# Mutational analysis of an antibody Fv designed against a sulfur carrier protein

The target was the molybdopterin synthase sulfur carrier subunit from an FCB group bacterium. Its binding site consisted mostly of loops, including the C-terminal tail, with a small contribution from strands.

Target sequence: MEKTITVTVRCFSLVSDALGKSAFELDLPHGATAKLVLEKVRERMPAELNALPIRIAVNQEYILGDAELQHQDEVALIPPVSGG

Starting Fv: VH: EVQLVESGGGVVQPGRSLRLSCAASGFTFSKHFMHWVRQAPGRGLEWVAVISQGGSDTHYVDSVKGRFTISRDNSKNTLYLQMNSLRAEDTAVYFCASELSPSRWTLAYWGQGTLVTVSS VL: DIQMTQSPSSLSASVGDRVTITCRASQSIYSQLNWYQQKPGKAPNLLIFAASRLQSGVPSRFSGSGSGTEFTLTISSLQPEDFAAYYCLQGYNLPWTFGQGTRLEIK

Co-folded model of the target and the binder:
Amino acid sequence: MEKTITVTVRCFSLVSDALGKSAFELDLPHGATAKLVLEKVRERMPAELNALPIRIAVNQEYILGDAELQHQDEVALIPPVSGG
Amino acid sequence: EVQLVESGGGVVQPGRSLRLSCAASGFTFSKHFMHWVRQAPGRGLEWVAVISQGGSDTHYVDSVKGRFTISRDNSKNTLYLQMNSLRAEDTAVYFCASELSPSRWTLAYWGQGTLVTVSS
Amino acid sequence: DIQMTQSPSSLSASVGDRVTITCRASQSIYSQLNWYQQKPGKAPNLLIFAASRLQSGVPSRFSGSGSGTEFTLTISSLQPEDFAAYYCLQGYNLPWTFGQGTRLEIK
Repeated sequence: MEKTITVTVRCFSLVSDALGKSAFELDLPHGATAKLVLEKVRERMPAELNALPIRIAVNQEYILGDAELQHQDEVALIPPVSGG
Repeated sequence: EVQLVESGGGVVQPGRSLRLSCAASGFTFSKHFMHWVRQAPGRGLEWVAVISQGGSDTHYVDSVKGRFTISRDNSKNTLYLQMNSLRAEDTAVYFCASELSPSRWTLAYWGQGTLVTVSS
Repeated sequence: DIQMTQSPSSLSASVGDRVTITCRASQSIYSQLNWYQQKPGKAPNLLIFAASRLQSGVPSRFSGSGSGTEFTLTISSLQPEDFAAYYCLQGYNLPWTFGQGTRLEIK
């Protein structure tokens, strides 16, 4: 009884620069959370950005902790404004 | 022009309750994280609480957990702080504050505050 | 919780002086450090965000620097309106925490 969900990941600023993309789809197991999305994105980023604090929004609503995702959710990863 | 106006402060005895309100105008209230910050007379600033844009996610400083509840009504552009079981150490001016942008992680807009005095 | 230690706690200076106020975090906060000015009976005003970014409308004599755990606010040439209290705020982790404050007084 395996189900996957697909979410859209939207990347901004330093995150989009590091990945070379502003958006992509991600297949995840059922029960996956917003923090798992962030972990997978961090795996693709340069190591010097591993501690970059990133704010997460799910369906245009920012969260303070974590959130379980549903199929077709949109997950936005917003880094802080930077000195560049 | 952004305005935040707090109300509901006053003098109350320990153990009593107060509800503070913060009326917002001049920006899209529902798109901003909202915070409460307090300042005891002659003392420094203390961050108290934050609430997410839709009101479903909150966080508090430890000293008020279980006693204070932050909430919002986006249809009325109003932020609230319900303060129960008040103690003398809760005596302070209470400011509401708004983040300008989720990417700045800062309190850009502030009200002028409302005084709460908890005294026997 | 992240502790923010601000120094000095008070400072006397003359108009035209250069002053520096420091803020130390108990752990790295990246560049998520804000500086506020507060005059008696008033709400704080944002001066600096992201450690070094000047808020719109703030005079250029104010500047911020630092990252990680050590941060400074500099006023290059004090004006009469700069005598106030100054606070740093970390916006890295909840609960957000302020430094204890620095009172800048006229000599």

All structures and binding effects described here were predicted computationally, and none was measured experimentally. Numbering is sequential along each chain. Antibody residues are marked heavy or light, and unmarked residues belong to the target.

In the starting model, heavy CDR2 lay along target Glu61 to Gly65, while heavy CDR3 reached Arg55, Pro80 and Val81. The light chain met the loop around Pro53 and the tail. Each design was compared with its parent sequence, the best obtained up to that point.

## 1. Heavy Glu99 and Trp105, light Gln32

With threonine in place of heavy Glu99, isoleucine in place of heavy Trp105 and valine in place of light Gln32, the predicted grip on the target loosened greatly. The glutamate had formed a salt bridge with Arg55, the tryptophan had covered Pro53, Ile54, Arg55 and Pro80, and the glutamine had touched both prolines. The variant could not be placed reliably, so lost charge pairing and packing were only an inferred cause.

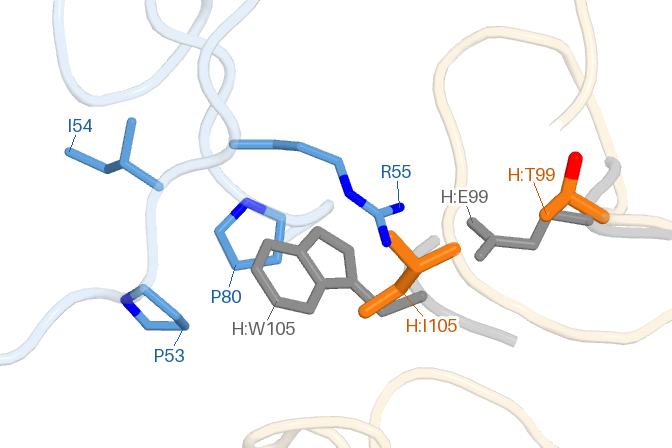
Isoleucine in place of heavy Trp105 and threonine in place of heavy Glu99, overlaid on the parent pose, with old side chains gray, new ones orange and target Pro53, Ile54, Arg55 and Pro80 blue. In every panel, a dashed line is a polar contact in that particular model; the discussion ignores those that don't recur across predictions.

## 2. Heavy Ser52

Computed affinity with threonine in place of heavy Ser52 turned out much higher. Serine had only grazed Tyr62, whereas threonine packed against Tyr62 and Leu64, although heavy Val50 lost contact with Leu64. The added methyl group probably filled space beside this hydrophobic patch. This design became the parent sequence.

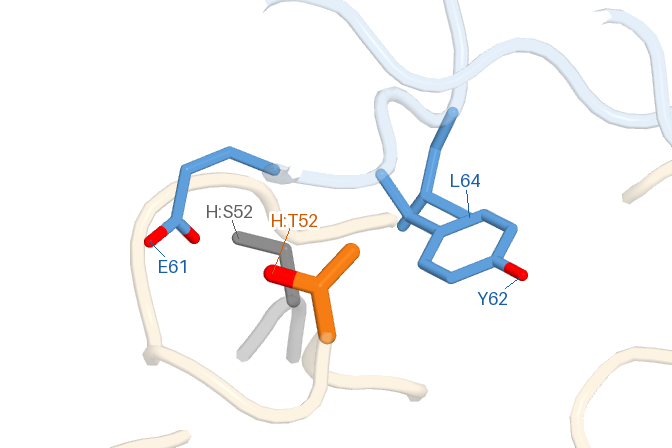
Threonine in place of heavy Ser52, with target Glu61, Tyr62 and Leu64.

## 3. Heavy Gly54

Once arginine was introduced in place of heavy Gly54, the modelled interaction persisted at about the same strength. Glycine had made no steady contact, while arginine lay against Glu61 and formed a salt bridge with it. The cost of desolvating and ordering a long side chain may have offset this pairing, and the mutation was not kept.

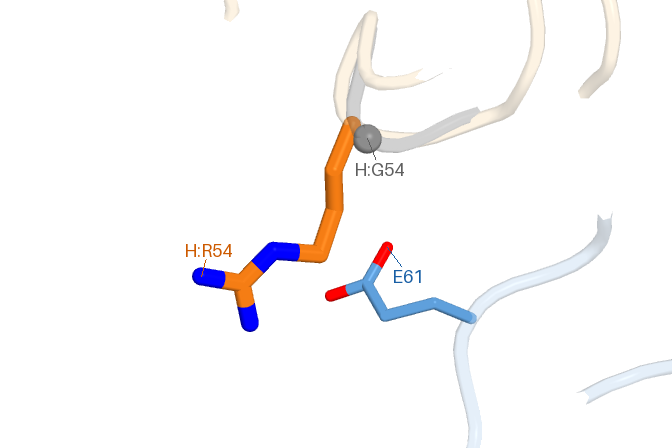
Arginine in place of heavy Gly54, with target Glu61.

## 4. Heavy Phe33, light Phe49 and Leu94

This design carried histidine in place of heavy Phe33, leucine in place of light Phe49 and tyrosine in place of light Leu94. Judged against the parent sequence, its predicted hold was looser. Histidine kept the contact with Tyr62 but not Arg55, leucine lost the packing against Val81, and heavy Pro102 disengaged from Arg55 and Tyr62. The new tyrosine stayed on Leu64 and hydrogen-bonded to Arg55, but this and gains elsewhere apparently did not compensate.

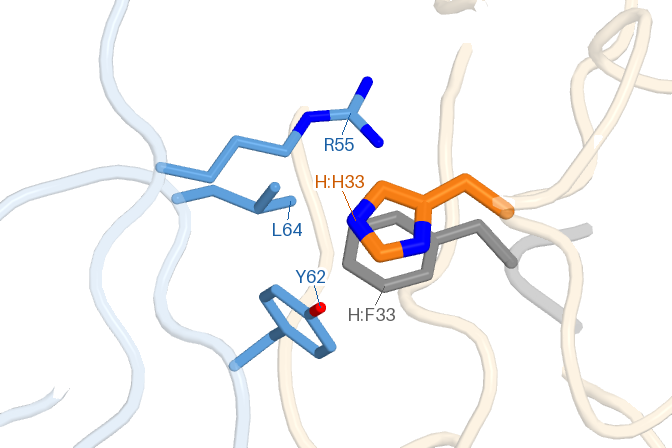
Histidine in place of heavy Phe33, with target Arg55, Tyr62 and Leu64.

## 5. Heavy Ser56

With arginine installed in place of heavy Ser56, the Fv was predicted to be an equivalent binder. Serine had lightly brushed Glu61 and Tyr62. Arginine instead rested against Ile63, as heavy Asp57 now did too, but this extra packing seemed to add little. The parent sequence was retained.

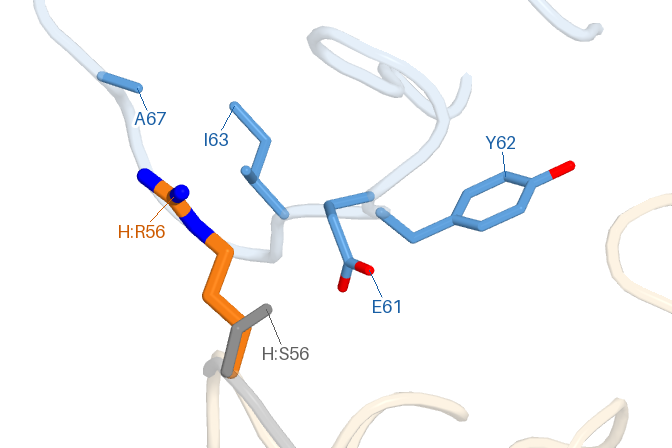
Arginine in place of heavy Ser56, with target Glu61, Tyr62 and Ile63.

## 6. Light Arg53

With asparagine in place of light Arg53, the computed grip neither tightened nor loosened. Arginine had hydrogen-bonded to the Ser82 backbone and touched Gly83, whereas asparagine made no lasting contact. These contacts probably contributed little, as is plausible for a glycine-rich tail. The mutation was set aside.

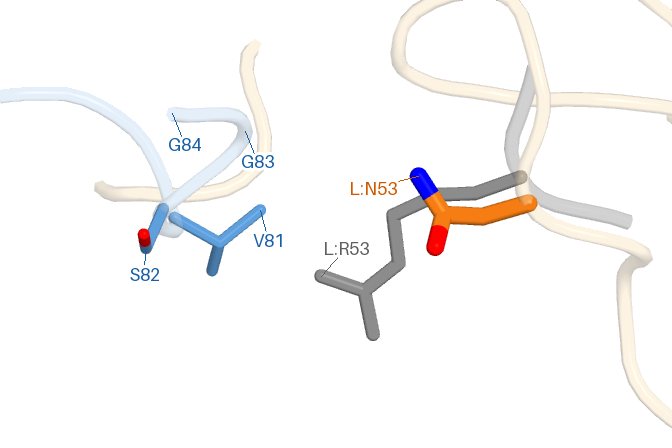
Asparagine in place of light Arg53, with target Val81 to Gly84.

## 7. Heavy Pro102

Predicted affinity with tryptophan in place of heavy Pro102 turned out much lower. Proline had nestled against Tyr62 while its backbone hydrogen-bonded to Arg55. No dependable binding arrangement emerged for the variant, but the bulky indole may have been hard to accommodate, or the loop may have needed proline's rigidity.

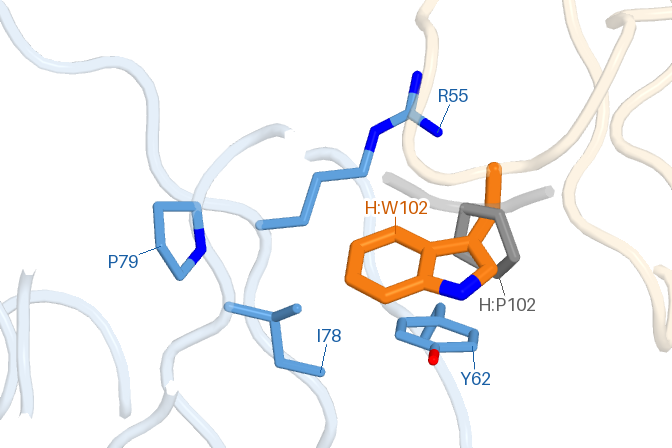
Tryptophan in place of heavy Pro102, with target Arg55, Tyr62, Ile78 and Pro79.

## 8. Heavy Trp105, light Tyr30 and Trp96

Once proline was introduced in place of heavy Trp105, serine in place of light Tyr30 and phenylalanine in place of light Trp96, the modelled interaction weakened sharply. The broad contact of heavy Trp105 shrank to a glancing one with Arg55, and serine lost the tyrosine's packing against Leu52 and Pro53. Light position 96 remained marginal. Reduced aromatic coverage probably outweighed a new contact between heavy Arg104 and Val81.

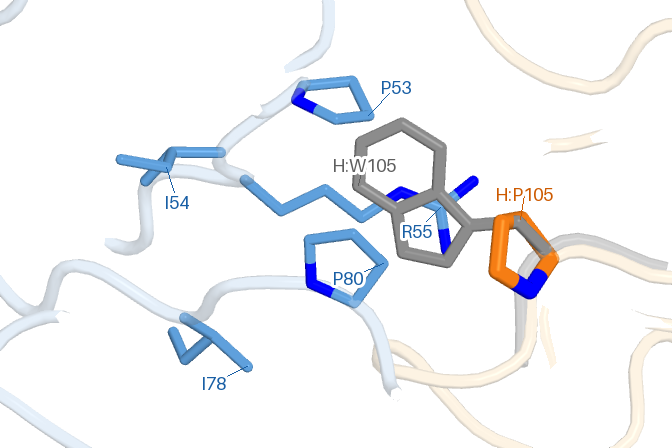
Proline in place of heavy Trp105, with target Pro53, Ile54, Arg55 and Pro80.

## 9. Heavy Phe33, Asp57 and Ser103

The mutations were leucine in place of heavy Phe33, serine in place of heavy Asp57 and threonine in place of heavy Ser103. Against the parent sequence, the expected hold was neither firmer nor looser. Leucine retained Tyr62 but lost Arg55, serine kept the hydrogen bond to the backbone of Leu64 but not Gly65, and threonine preserved the Val81 backbone bond while adding packing against Pro80. New heavy CDR2 bonds to Glu61 may have balanced the losses, which included the bond from heavy Pro102 to Arg55. The design was not adopted.

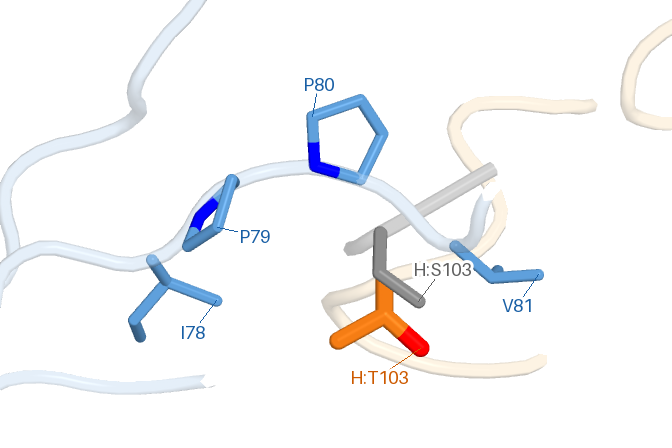
Threonine in place of heavy Ser103, with target Ile78 to Val81.

## 10. Heavy Asp57, light Tyr30 and Trp96

With tyrosine installed in place of heavy Asp57, isoleucine in place of light Tyr30 and alanine in place of light Trp96, the Fv was predicted to be a far inferior binder. Aspartate had bonded to the Leu64 and Gly65 backbone, and light Tyr30 had covered Leu52 and Pro53. Light Trp96 had scarcely reached Arg55 but may have supported neighbouring loops. The variant's placement was too uncertain to show which change mattered.

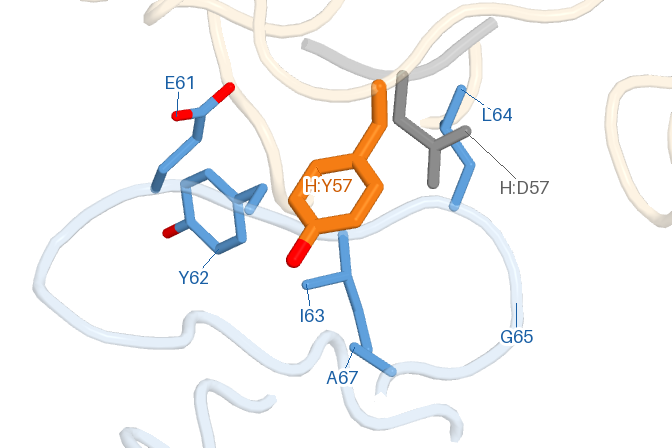
Tyrosine in place of heavy Asp57, with target Ile63, Leu64 and Gly65.

## 11. Heavy Gln53 and Ser56, light Gln32

With asparagine in place of heavy Gln53, arginine in place of heavy Ser56 and methionine in place of light Gln32, the predicted grip tightened. Asparagine exchanged packing against Tyr62 for a hydrogen bond to its backbone. Arginine reached Ile63 and bonded to the Asp66 backbone, while methionine kept the Pro53 and Pro80 contacts with a less polar side chain suited to proline rings.

Light Tyr30 also gained hydrogen bonds to the Glu48 and Ala51 backbone and contact with Leu49, though it left Pro53 and heavy Trp105 left Ile54. The arginine alone had been neutral, so the gain probably required at least one other mutation. All three entered the parent sequence.

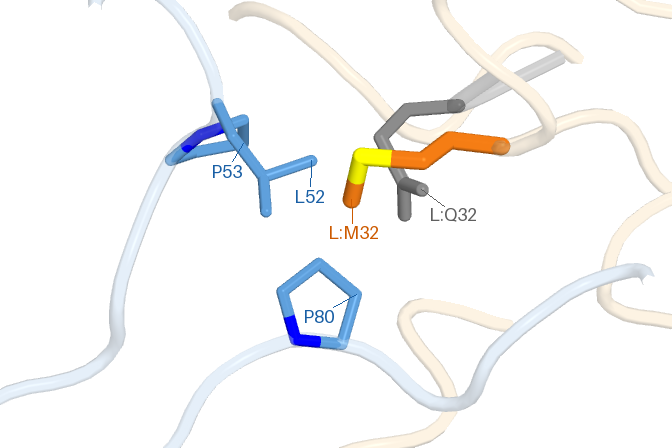
Methionine in place of light Gln32, with target Leu52, Pro53 and Pro80.

## 12. Heavy Asp57

Computed affinity with serine in place of heavy Asp57 turned out lower. Serine preserved the packing and hydrogen bond with Leu64 and also touched Ile63. However, heavy Arg56 lost its bond to Asp66, and light Tyr30 lost Glu48 and Leu49. These contacts had been absent from the earlier parent sequence, perhaps explaining why design 9 tolerated the same serine, although its other mutations could have compensated.

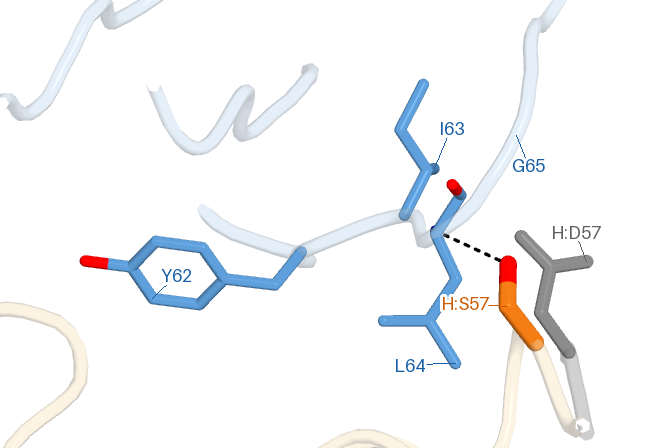
Serine in place of heavy Asp57, with target Tyr62 to Gly65.

## 13. Heavy Gly54

Once arginine was introduced in place of heavy Gly54 in the newer parent sequence, the predicted interaction remained about as strong. Like glycine, it only skimmed Glu61, and heavy Asn53 lost its bond to Tyr62. Arginine thus offered no evident advantage with or without the salt bridge of design 3, and glycine was retained.

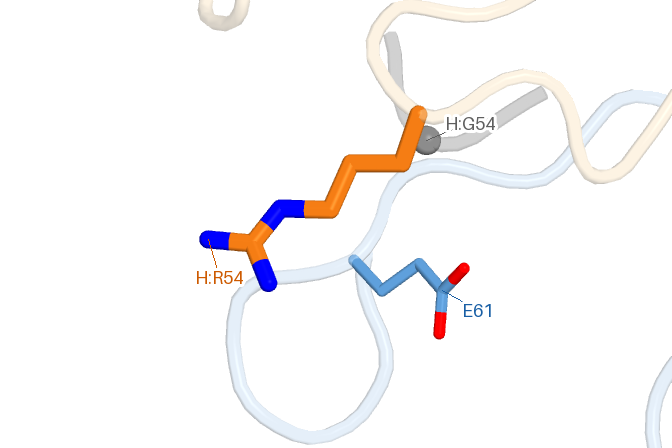
Arginine in place of heavy Gly54, beside target Glu61.

## 14. Heavy Asn53 and Ser103, light Arg53

This design had glutamine in place of heavy Asn53, threonine in place of heavy Ser103 and asparagine in place of light Arg53. Relative to the parent sequence, its modelled hold was looser. Glutamine packed against Tyr62 without the backbone bond. Threonine kept its bond to Val81 and added packing there, while light position 53 shifted from Val81 and Ser82 to Gly83 and Gly84. As in design 12, heavy Arg56 lost Asp66 and light Tyr30 lost Glu48 and Leu49, suggesting that these outlying contacts mattered.

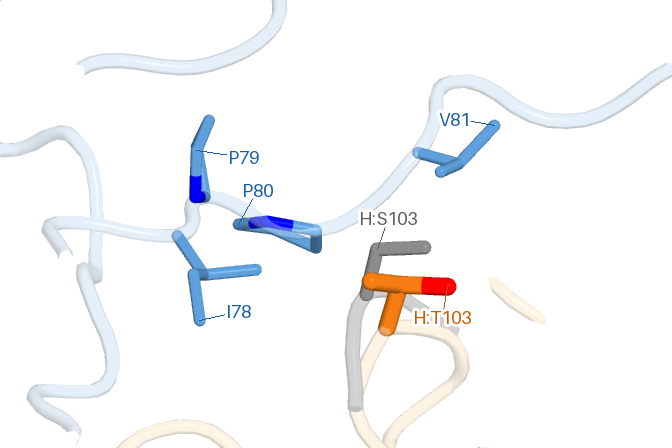
Threonine in place of heavy Ser103, beside target Pro79, Pro80 and Val81.

## 15. Heavy Asp57 and Pro102, light Tyr30

With glutamate installed in place of heavy Asp57, alanine in place of heavy Pro102 and glycine in place of light Tyr30, the Fv was expected to be a much poorer binder. The original residues had engaged Leu64, the Arg55 and Tyr62 pair, and the loop from Glu48 to Leu52, respectively. No trustworthy complex was obtained, possibly because these separate regions were disturbed together.

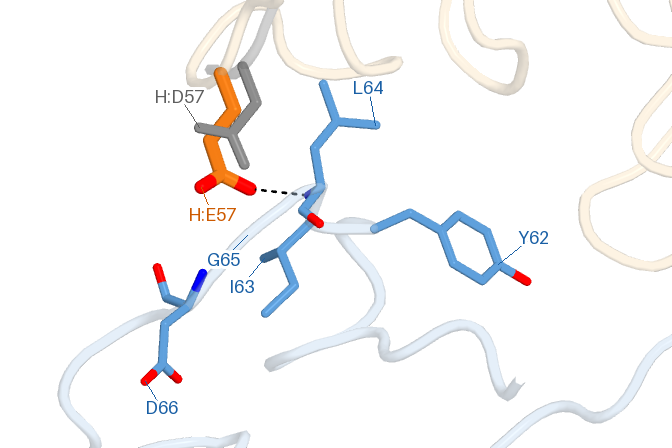
Glutamate in place of heavy Asp57, with target Tyr62 to Asp66.

## 16. Heavy Phe33 and Ser103, light Tyr92

With tyrosine in place of heavy Phe33, proline in place of heavy Ser103 and leucine in place of light Tyr92, the computed grip loosened greatly. Phenylalanine had contacted Arg55, Tyr62 and Leu64, serine had paired backbones with Val81, and light Tyr92 had engaged Ala51 and Pro53. Proline lacks an amide hydrogen and might have disrupted that pairing, but the variant's pose was uncertain and no mutation could be singled out.

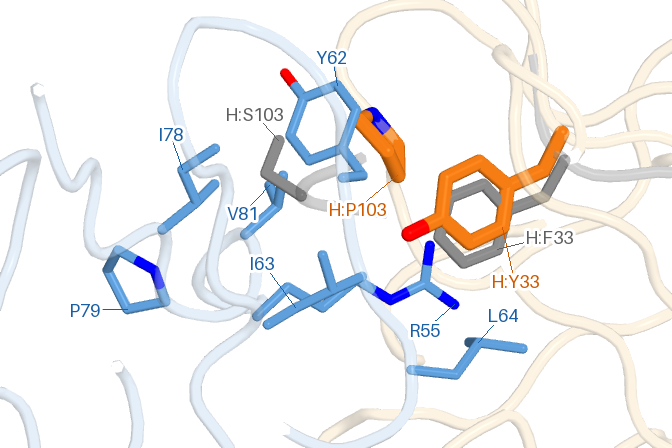
Tyrosine in place of heavy Phe33 and proline in place of heavy Ser103, with target Arg55, Tyr62, Leu64 and Val81.

## The resulting design and the preferences of the site

Design 11 was the best overall, with a confidently modelled interface and much stronger predicted binding than the start. It carried heavy Thr52, heavy Asn53, heavy Arg56 and light Met32.

Final Fv: VH: EVQLVESGGGVVQPGRSLRLSCAASGFTFSKHFMHWVRQAPGRGLEWVAVITNGGRDTHYVDSVKGRFTISRDNSKNTLYLQMNSLRAEDTAVYFCASELSPSRWTLAYWGQGTLVTVSS VL: DIQMTQSPSSLSASVGDRVTITCRASQSIYSMLNWYQQKPGKAPNLLIFAASRLQSGVPSRFSGSGSGTEFTLTISSLQPEDFAAYYCLQGYNLPWTFGQGTRLEIK

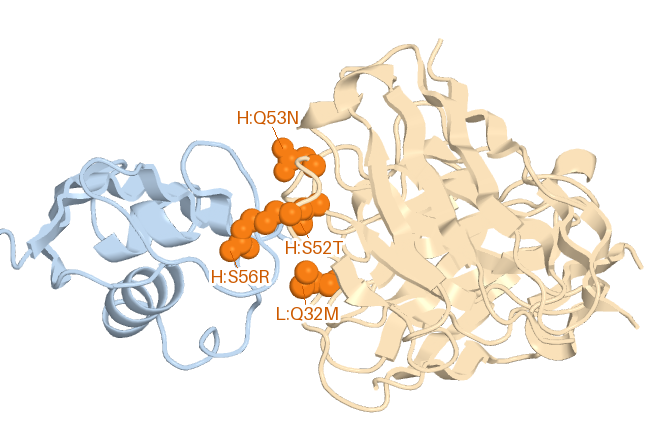
The final complex, with the target pale blue, the Fv pale orange and side chains that differ from the start shown as orange spheres.

Along target Tyr62 to Asp66, the predictions favored compact packing and hydrogen bonds to the backbone. Threonine at heavy position 52 gave the only isolated gain, and aspartate outperformed serine at heavy position 57 in the final background. Heavy Asn53, heavy Arg56 and light Met32 were favored as a set.

Around target Pro53, Arg55 and Pro80, the favored designs combined an acid at heavy position 99 with aromatic side chains at heavy positions 33 and 105 and light positions 30 and 92, although this evidence came from combined mutations and leucine was once tolerated at heavy position 33. They also kept proline at heavy position 102 and a small residue at heavy position 103 that paired with the Val81 backbone.

Reaching for Glu61 with arginine or holding the tip of the tail brought little predicted benefit. The changes most disfavored were tryptophan at heavy position 102 and combinations that removed aromatic cover from the surface around Pro53.